Fitting a nanobody to the helical face of a PIN family toxin

A surface that mixes oily side chains with carboxylates poses an awkward chemical problem. Covering the oily parts is favorable, but covering an acid strips away its water, and the binder has to offer something in return. Our target, a putative PIN family toxin from a bacterial toxin-antitoxin system, presents such a surface across several helices and their neighboring loops. The structures and outcomes we discuss are computed, so they are plausible but untested by experiment.

Here is the target: MRVLLDTNVLVAAFIARGNSNEVFDHCLTSHRLITSIWILDELEEKLLKKFHFSKADVKAVVSLVSNNAEMSEPSGLDGKVCRDADDDNILAAALAGKADCIVTGDKDLLVLKDYRGIKILSPTDFWEFEGRER

And here is the starting nanobody: QVQLVESGGGVVQAGGSLRLSCAASGSISRILRMAWYRQAPGNVRRLVAAIFPVTGYKNYEDSVRGRFTISRDNAENTVSLQMNSLKPEDTAIYYCNVYAFDSGEEAALVSWGQGTQVTVSS

The predicted pose of the binder on its target:
Amino acid sequence: MRVLLDTNVLVAAFIARGNSNEVFDHCLTSHRLITSIWILDELEEKLLKKFHFSKADVKAVVSLVSNNAEMSEPSGLDGKVCRDADDDNILAAALAGKADCIVTGDKDLLVLKDYRGIKILSPTDFWEFEGRER
Amino acid sequence: QVQLVESGGGVVQAGGSLRLSCAASGSISRILRMAWYRQAPGNVRRLVAAIFPVTGYKNYEDSVRGRFTISRDNAENTVSLQMNSLKPEDTAIYYCNVYAFDSGEEAALVSWGQGTQVTVSS
């Protein structure tokens, strides 16, 4: 599958919160990870400002993700979809990257369930959706 | 390039203990995460424990919490897994996994060890 992880799932993968670190590893080995410059910039900002990673540590994390993901180049959506414009950026990246699913903990995205053929899944639902075909 | 060497596997009776070790070597300027995975026969590889040097956080699979302890040796780029109160269901190949920044490539790498067998007999 082509899988886009939202910014907060990527953050959680590097601070050991919940299932996100195992989801990230699984995407690297068994799927095609999709990301965008906007997601990577947001990841950098959050790790640096909210979690106080050093600049060198942040650069290493962003390098890990970018070296192991296919880059999406979104041009934006044809109008506002979500309450938060940041969520619309996630949708735009997934569309441009032809993602099969978005993995997110954001309830504003999750309420959509499916956006133009892209499944919107929590980290827990991702395992149920994907892992049945082992 | 980063190379991982696991050691410490073996055969032990239920209730026993083992200590796994994984040494990382090569052109490493920093480590983002060190982890142990395991793969039981007929199953997929699953996370057992992880340690994140930047935050100091540790994460454990629920079935091993309180029995297993992941730790890092600051001086040696070594991660260890102390496994106590071992059960037959802990039988698996255990793999070391590292996220590291390679100073020569100026790039982050995901590296896996070749695995070490742990067998817990009843």

Residues are numbered sequentially along each chain, with no antibody numbering scheme. At the outset, the binder's CDR1 reaches the target's Asp25, Asp57 and Ala60, CDR2 lies against Phe14, Ala16 and Phe53, and CDR3 covers Phe24, Ser63 and Leu64. The framework meets Glu22 and Asp25. Each round mutates the best design so far and is compared with it.

We begin in CDR3 with alanine 107 to lysine and leucine 109 to valine. The alanine grazes the target's Ser63 and Asn67, and the leucine grazes Leu64. Predicted binding is stronger, and both mutations are kept. Lys107 now rests against Asn67, while Val109 stays peripheral and the binder's Val44 loses contact with the target's Arg134. Lysine's longer reach may help, though we cannot separate the two mutations.

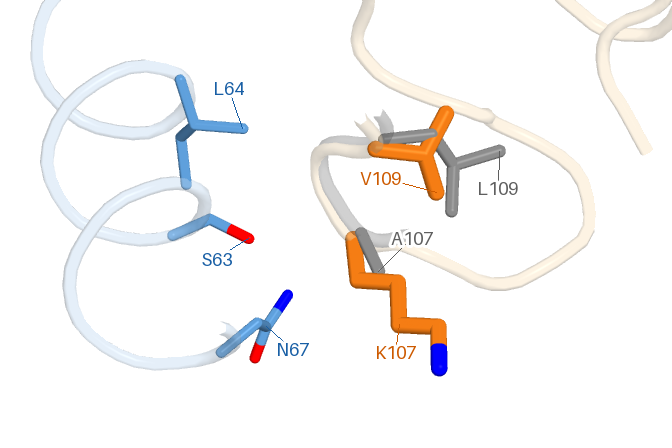
Alanine 107 to lysine and leucine 109 to valine near the target's Ser63, Leu64 and Asn67, with old side chains gray, new ones orange and target residues blue. Only one of the repeated predictions is pictured each time, with dashes for its possible hydrogen bonds; a bond that most other predictions lack is treated as absent in the text.

Round two takes tyrosine 99 to leucine and valine 109 to aspartate. Tyr99, in CDR3, lies against the target's Phe14, Phe24 and Leu64 and hydrogen bonds to Asp25, whereas Val109 only brushes Leu64. The variant is expected to be a much weaker binder, and the model cannot place it reliably. Leucine cannot make that hydrogen bond, and aspartate brings charge near a hydrophobic residue; either could be costly.

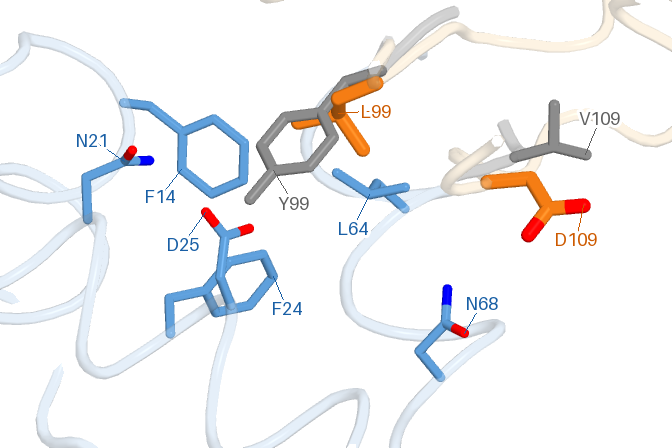
Tyrosine 99 to leucine and valine 109 to aspartate, overlaid on the earlier pose near the target's Phe14, Phe24, Asp25 and Leu64.

Next come arginine 33 to tryptophan and tyrosine 99 to arginine. Arg33, in CDR1, hydrogen bonds to the target's Asn21 and forms a salt bridge with Asp25, the acid that Tyr99 also binds. Predicted binding is far weaker, with no dependable pose. An arginine at 99 might in principle pair with Asp25, but it probably suits the surrounding phenylalanines poorly, and tryptophan cannot replace the salt bridge.

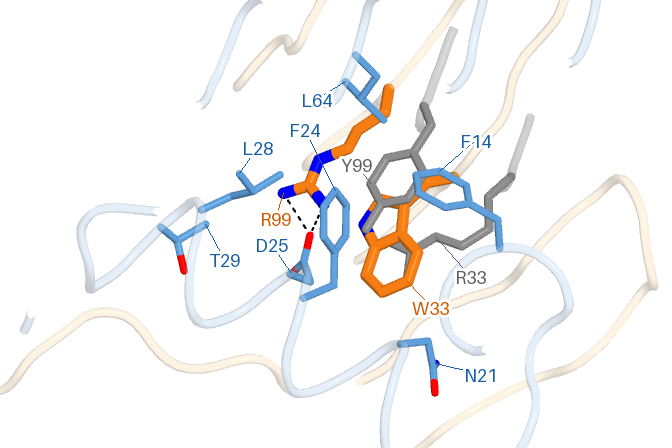
Arginine 33 to tryptophan and tyrosine 99 to arginine beside the target's Phe14, Asn21, Phe24 and Asp25.

Round four is tyrosine 99 to phenylalanine alone, which retains the ring and removes the hydroxyl that meets the target's Asp25. This is predicted to be strongly deleterious, and the binding arrangement becomes uncertain. The hydroxyl therefore seems essential, perhaps because a ring alone would cover the acid without compensating it.

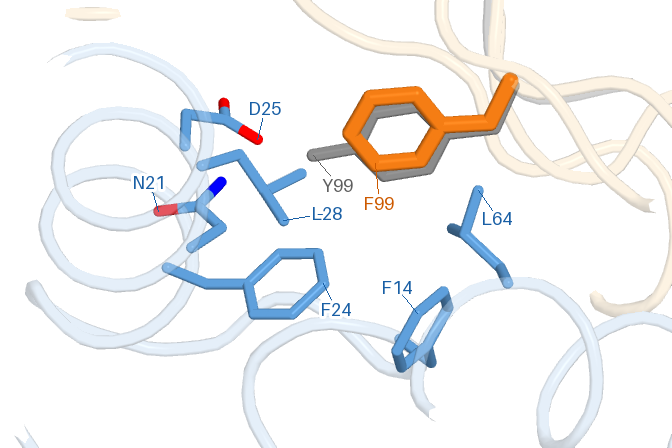
Tyrosine 99 to phenylalanine among the target's Phe14, Phe24, Asp25 and Leu64.

Now we pair tyrosine 99 to leucine with alanine 108 to tryptophan. Ala108, in CDR3, sits against the target's Ser63 and Leu64, and its backbone hydrogen bonds to Ser63 and Asn67. The result is a far poorer predicted binder with no settled position. Losing the tyrosine could explain this by itself, although tryptophan may also crowd the helix.

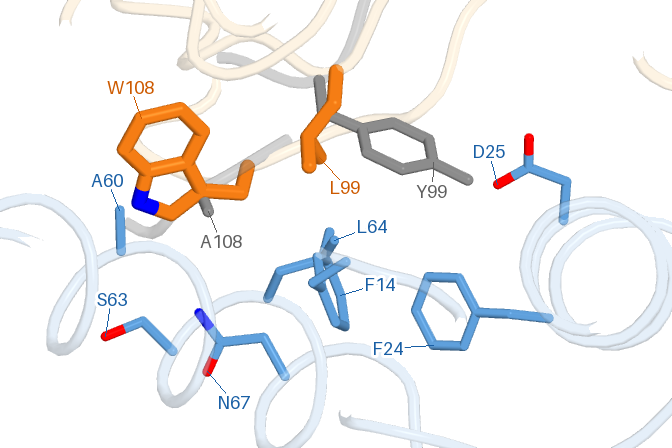
Tyrosine 99 to leucine and alanine 108 to tryptophan near the target's Phe24, Asp25, Ser63 and Leu64.

Round six combines phenylalanine 52 to threonine with tyrosine 99 to asparagine. Phe52, in CDR2, contacts the target's Phe14, Ala16 and Asn21, and Tyr99 shares Phe14. Predicted binding is much weaker, and no trustworthy complex emerges. Replacing both rings with short polar groups presumably leaves this hydrophobic patch poorly covered.

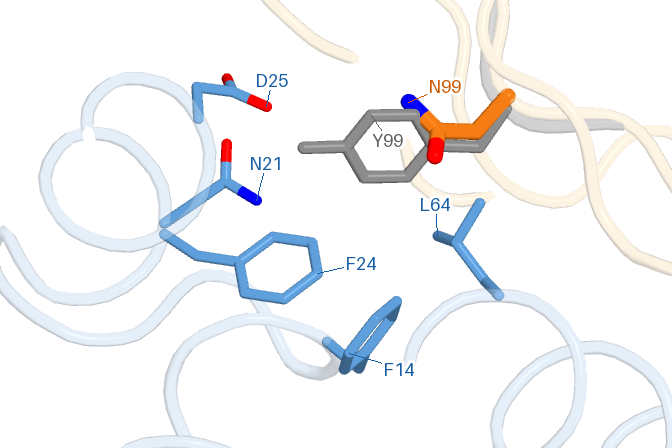
Tyrosine 99 to asparagine, superimposed on the earlier pose beside the target's Phe14, Phe24 and Asp25.

We turn to arginine 30 to glutamine and phenylalanine 101 to histidine. Arg30, in CDR1, lies along the target's Ala56 and Asp57 and forms a salt bridge with the latter. Phe101, in CDR3, covers Lys59, Ala60 and Ser63. The pair is predicted to be deleterious and is dropped. Gln30 touches Ala56 and Ala60 but has no salt bridge, and His101 retains only Ala60. Lost charge pairing and reduced coverage may both contribute.

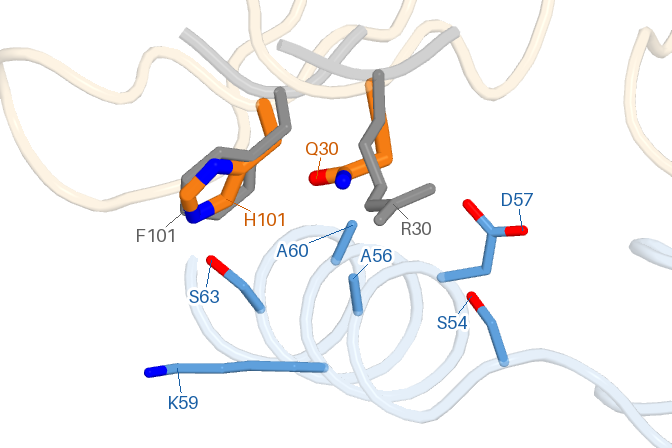
Arginine 30 to glutamine and phenylalanine 101 to histidine along the target's Ala56, Asp57, Lys59, Ala60 and Ser63.

Round eight brings leucine 32 to aspartate and threonine 55 to serine. Leu32, in CDR1, nestles against the target's Ala60 and Val61, and Thr55, in CDR2, against Phe53. We expect a much weaker binder, and its placement is unresolved. A carboxylate on a nonpolar patch, close to the target's Asp57, is the likelier culprit, though serine also gives up a methyl group.

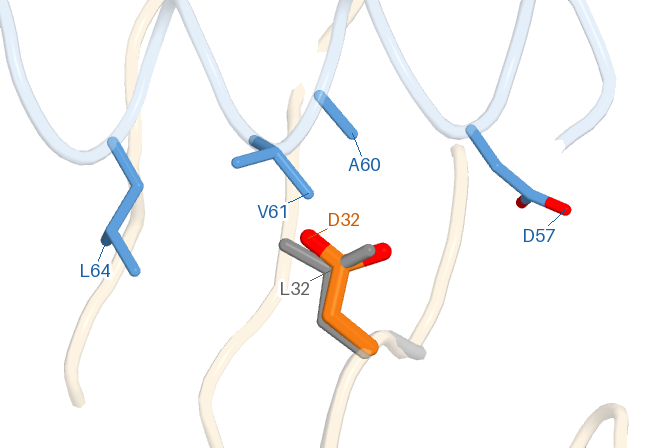
Leucine 32 to aspartate, laid over the earlier pose near the target's Asp57, Ala60 and Val61.

Then we have arginine 30 to lysine and arginine 33 to glycine, at the residues that pair with the target's Asp57 and Asp25, respectively. Predicted binding is far weaker, without a credible pose. Lysine preserves its charge, so suspicion falls mainly on glycine, which removes a partner for Asp25 and may loosen the loop.

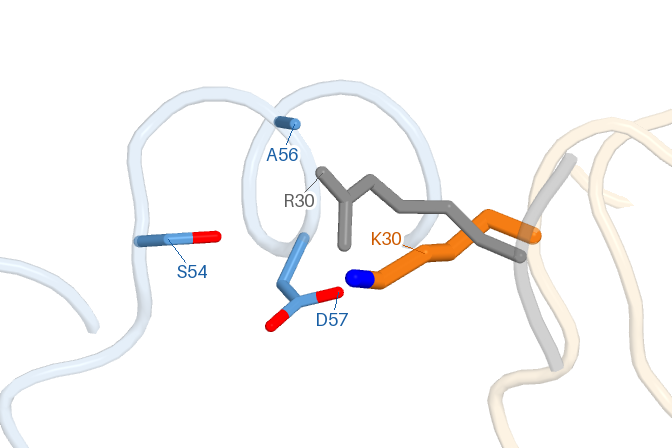
Arginine 30 to lysine, set on the earlier pose beside the target's Ser54, Ala56 and Asp57.

In round ten, the CDR3 mutations are glutamate 106 to threonine and valine 110 to phenylalanine. Glu106 has no persistent contact with the target, while Val110 leans on its Leu64. This is a much poorer predicted binder, and the model finds no convincing fit. The ring may be too large for the valine's space, although an effect of threonine on the loop is possible.

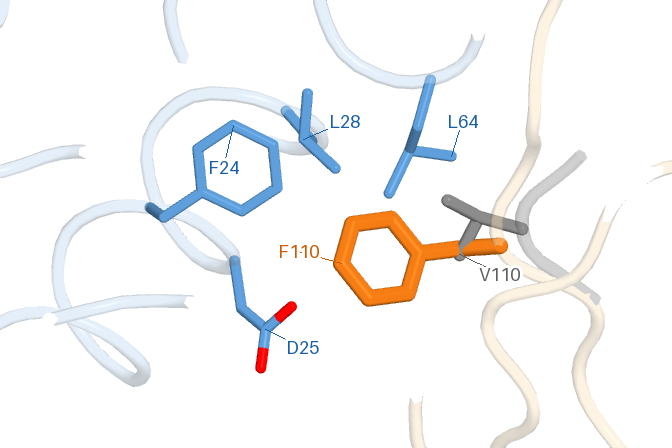
Valine 110 to phenylalanine, overlaid on the earlier pose near the target's Phe24, Leu28 and Leu64.

Round eleven tests tyrosine 99 to glutamine alone, offering the target's Asp25 a different hydrogen bond donor. The mutation is predicted to be severely deleterious, leaving the pose in doubt. Taken with the phenylalanine result, this suggests that the site needs both the ring and the polar tip that it holds in place.

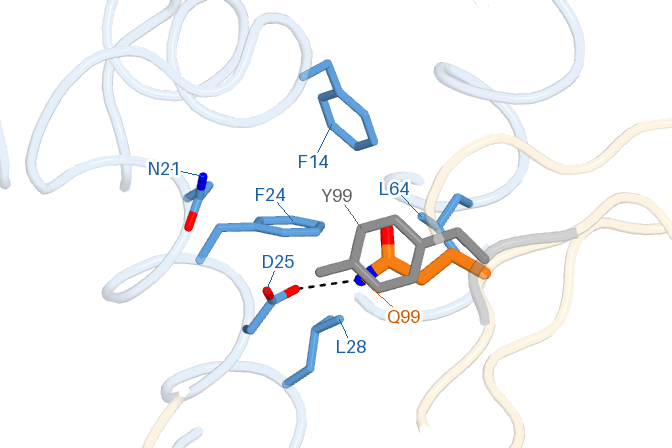
Tyrosine 99 to glutamine beside the target's Phe14, Phe24, Asp25 and Leu64.

Next are valine 54 to alanine and alanine 108 to glycine. Val54, in CDR2, contacts the target's Phe53 and Asp57, and Ala108 lies against Ser63 and Leu64. The variant is expected to be a stronger binder and becomes the best design so far. Ala54 only skims Asp57, while Gly108 gives up its packing but keeps the backbone hydrogen bonds to Ser63 and Asn67. The binder's Leu47 regains a backbone hydrogen bond to the target's Glu22, and Arg33 loses its bond to Asn21. Smaller residues may let the binder settle differently, but the contacts do not clearly explain the gain.

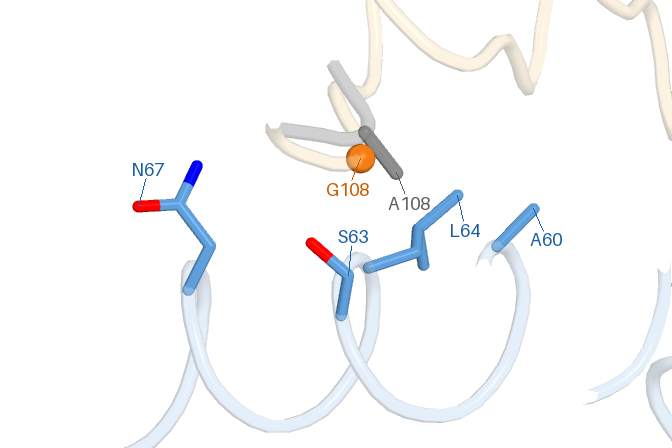
Alanine 108 to glycine against the target's Ala60, Ser63, Leu64 and Asn67.

Round thirteen makes a single mutation, alanine 54 to proline, where the alanine has only that light contact with the target's Asp57. It is predicted to be beneficial, and we keep it. Pro54 packs against both Phe53 and Asp57. Elsewhere, the binder's Arg46 forms a salt bridge with the target's Glu22, and its Asn59 reaches Ala16. Proline probably restores nonpolar contact while steadying CDR2.

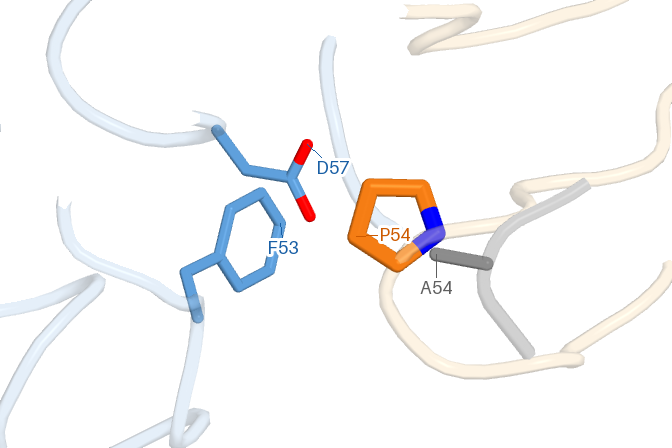
Alanine 54 to proline beside the target's Phe53 and Asp57.

Now consider the binder's tyrosine 57 to glycine and glutamate 106 to serine. By this stage, the tyrosine in CDR2 just brushes the target's Ala16, and the glutamate just brushes Ser63. Predicted binding is stronger, so both mutations go forward. The new residues make the same faint contacts, which leaves the improvement unexplained.

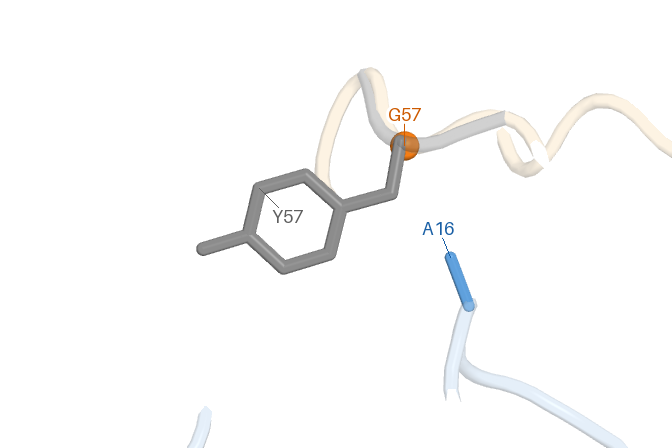
Tyrosine 57 to glycine near the target's Ala16.

Round fifteen takes proline 54 to arginine and glycine 108 to glutamine. The proline rests on the target's Phe53 and Asp57, and the glycine's backbone bonds to Ser63. We get a far poorer predicted binder that cannot be positioned with confidence. Although arginine could pair with Asp57, both new side chains may be too long for these close approaches.

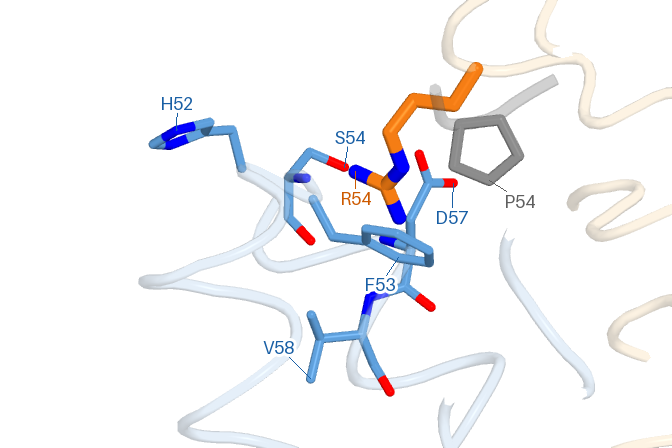
Proline 54 to arginine, superimposed on the earlier pose near the target's Phe53, Ser54 and Asp57.

We move to threonine 55 to lysine and glycine 108 to valine. Thr55 touches the target's Phe53, and Gly108 again supplies the backbone bond to Ser63. This combination is predicted to be highly deleterious, and its pose is unreliable. Branched valine may push CDR3 off the helix, or lysine may fit poorly against the aromatic ring.

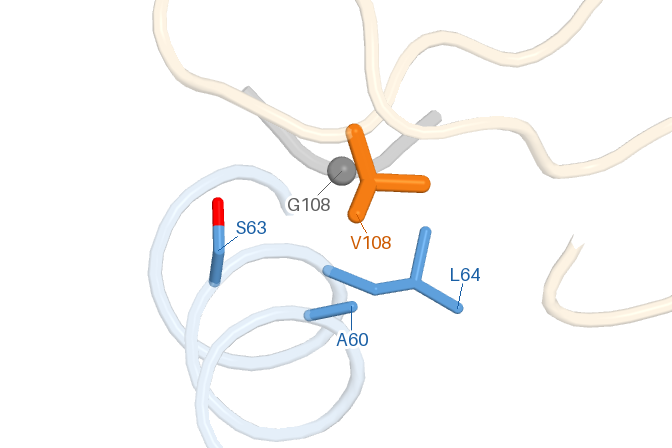
Threonine 55 to lysine's companion mutation, glycine 108 to valine, beside the target's Ala60, Ser63 and Leu64.

Round seventeen pairs phenylalanine 101 to tryptophan with glycine 108 to serine. Both old residues meet the target's Ser63, and Phe101 also covers Ala60. Predicted binding is weaker, and neither mutation is kept. Yet Trp101 extends to Lys59, and Ser108 keeps the backbone bond, packs on Ser63 and Leu64, and hydrogen bonds to the backbone of Ala60. Farther away, the binder's Arg33 and Thr55 gain contact with Asn21 and Ile15, but its Leu32, Tyr37 and Phe52 lose packing on the target's Asp57, Asp25 and Ile15, respectively. Local gains may come at the cost of the overall fit.

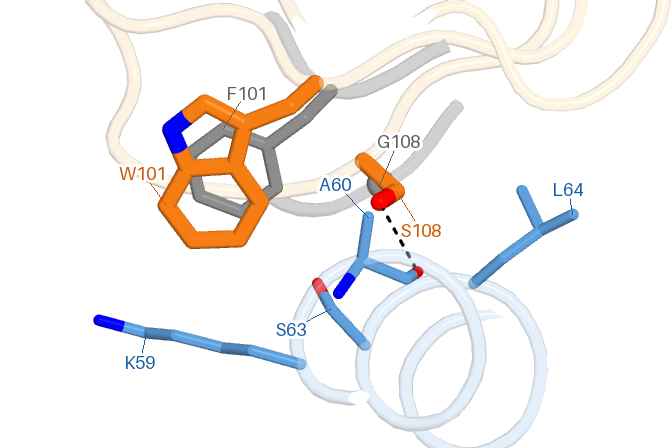
Phenylalanine 101 to tryptophan and glycine 108 to serine along the target's Lys59, Ala60, Ser63 and Leu64.

Round eighteen is arginine 33 to histidine with lysine 107 to arginine. Arg33 forms its salt bridge with the target's Asp25, and Lys107 rests on Asn67. The variant is expected to bind far more weakly, with no well-defined complex. Histidine is shorter and mostly neutral, so a lost salt bridge is the likelier cause, though the mutation at 107 may contribute.

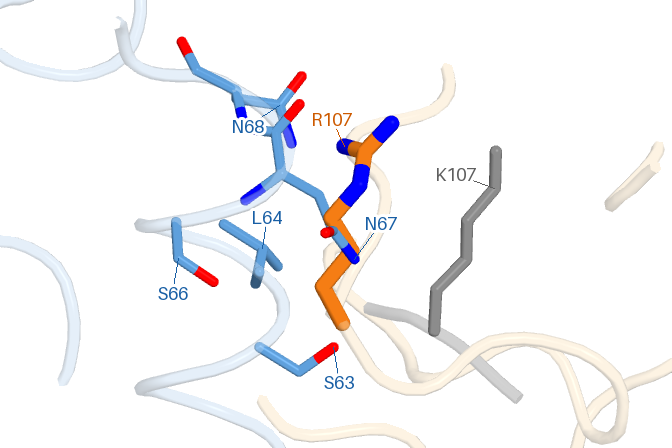
Lysine 107 to arginine, laid over the earlier pose near the target's Ser63, Leu64 and Asn67.

The best design overall is the one from round fourteen, carrying Pro54, Gly57, Ser106, Lys107, Gly108 and Val109. It is a far better predicted binder than the starting nanobody, and its interface is modelled with confidence.

Its sequence is: QVQLVESGGGVVQAGGSLRLSCAASGSISRILRMAWYRQAPGNVRRLVAAIFPPTGGKNYEDSVRGRFTISRDNAENTVSLQMNSLKPEDTAIYYCNVYAFDSGESKGVVSWGQGTQVTVSS

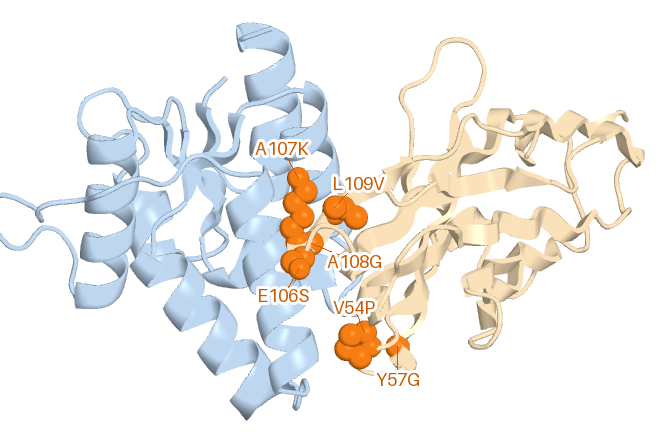
The whole final complex, with the target pale blue, the binder pale orange and the side chains that differ from the start as orange spheres.

So what does this target want? Above all, the predictions favor tyrosine at binder position 99, with its ring against the target's Phe14, Phe24 and Leu64 and its hydroxyl on Asp25. They favor partners for the target's acids: Arg33 and Tyr37 for Asp25, Arg30 for Asp57, and Arg46 and the Leu47 backbone for Glu22. The nonpolar contacts are carried by the binder's Leu32, Phe52, Phe101 and Val110, with compact Pro54 and Thr55 against the target's Phe53. Along the helix bearing Ser63 and Asn67, the preferred design has glycine at 108 and lysine at 107.

The predictions argue against replacing Tyr99, even with phenylalanine. Less firmly, because these mutations came in pairs, they argue against removing the arginines that meet the acids, placing a carboxylate at 32, or adding bulk at 54, 108 or 110. They favor a binder that satisfies the acids it covers and stays compact where its loops come closest to the target.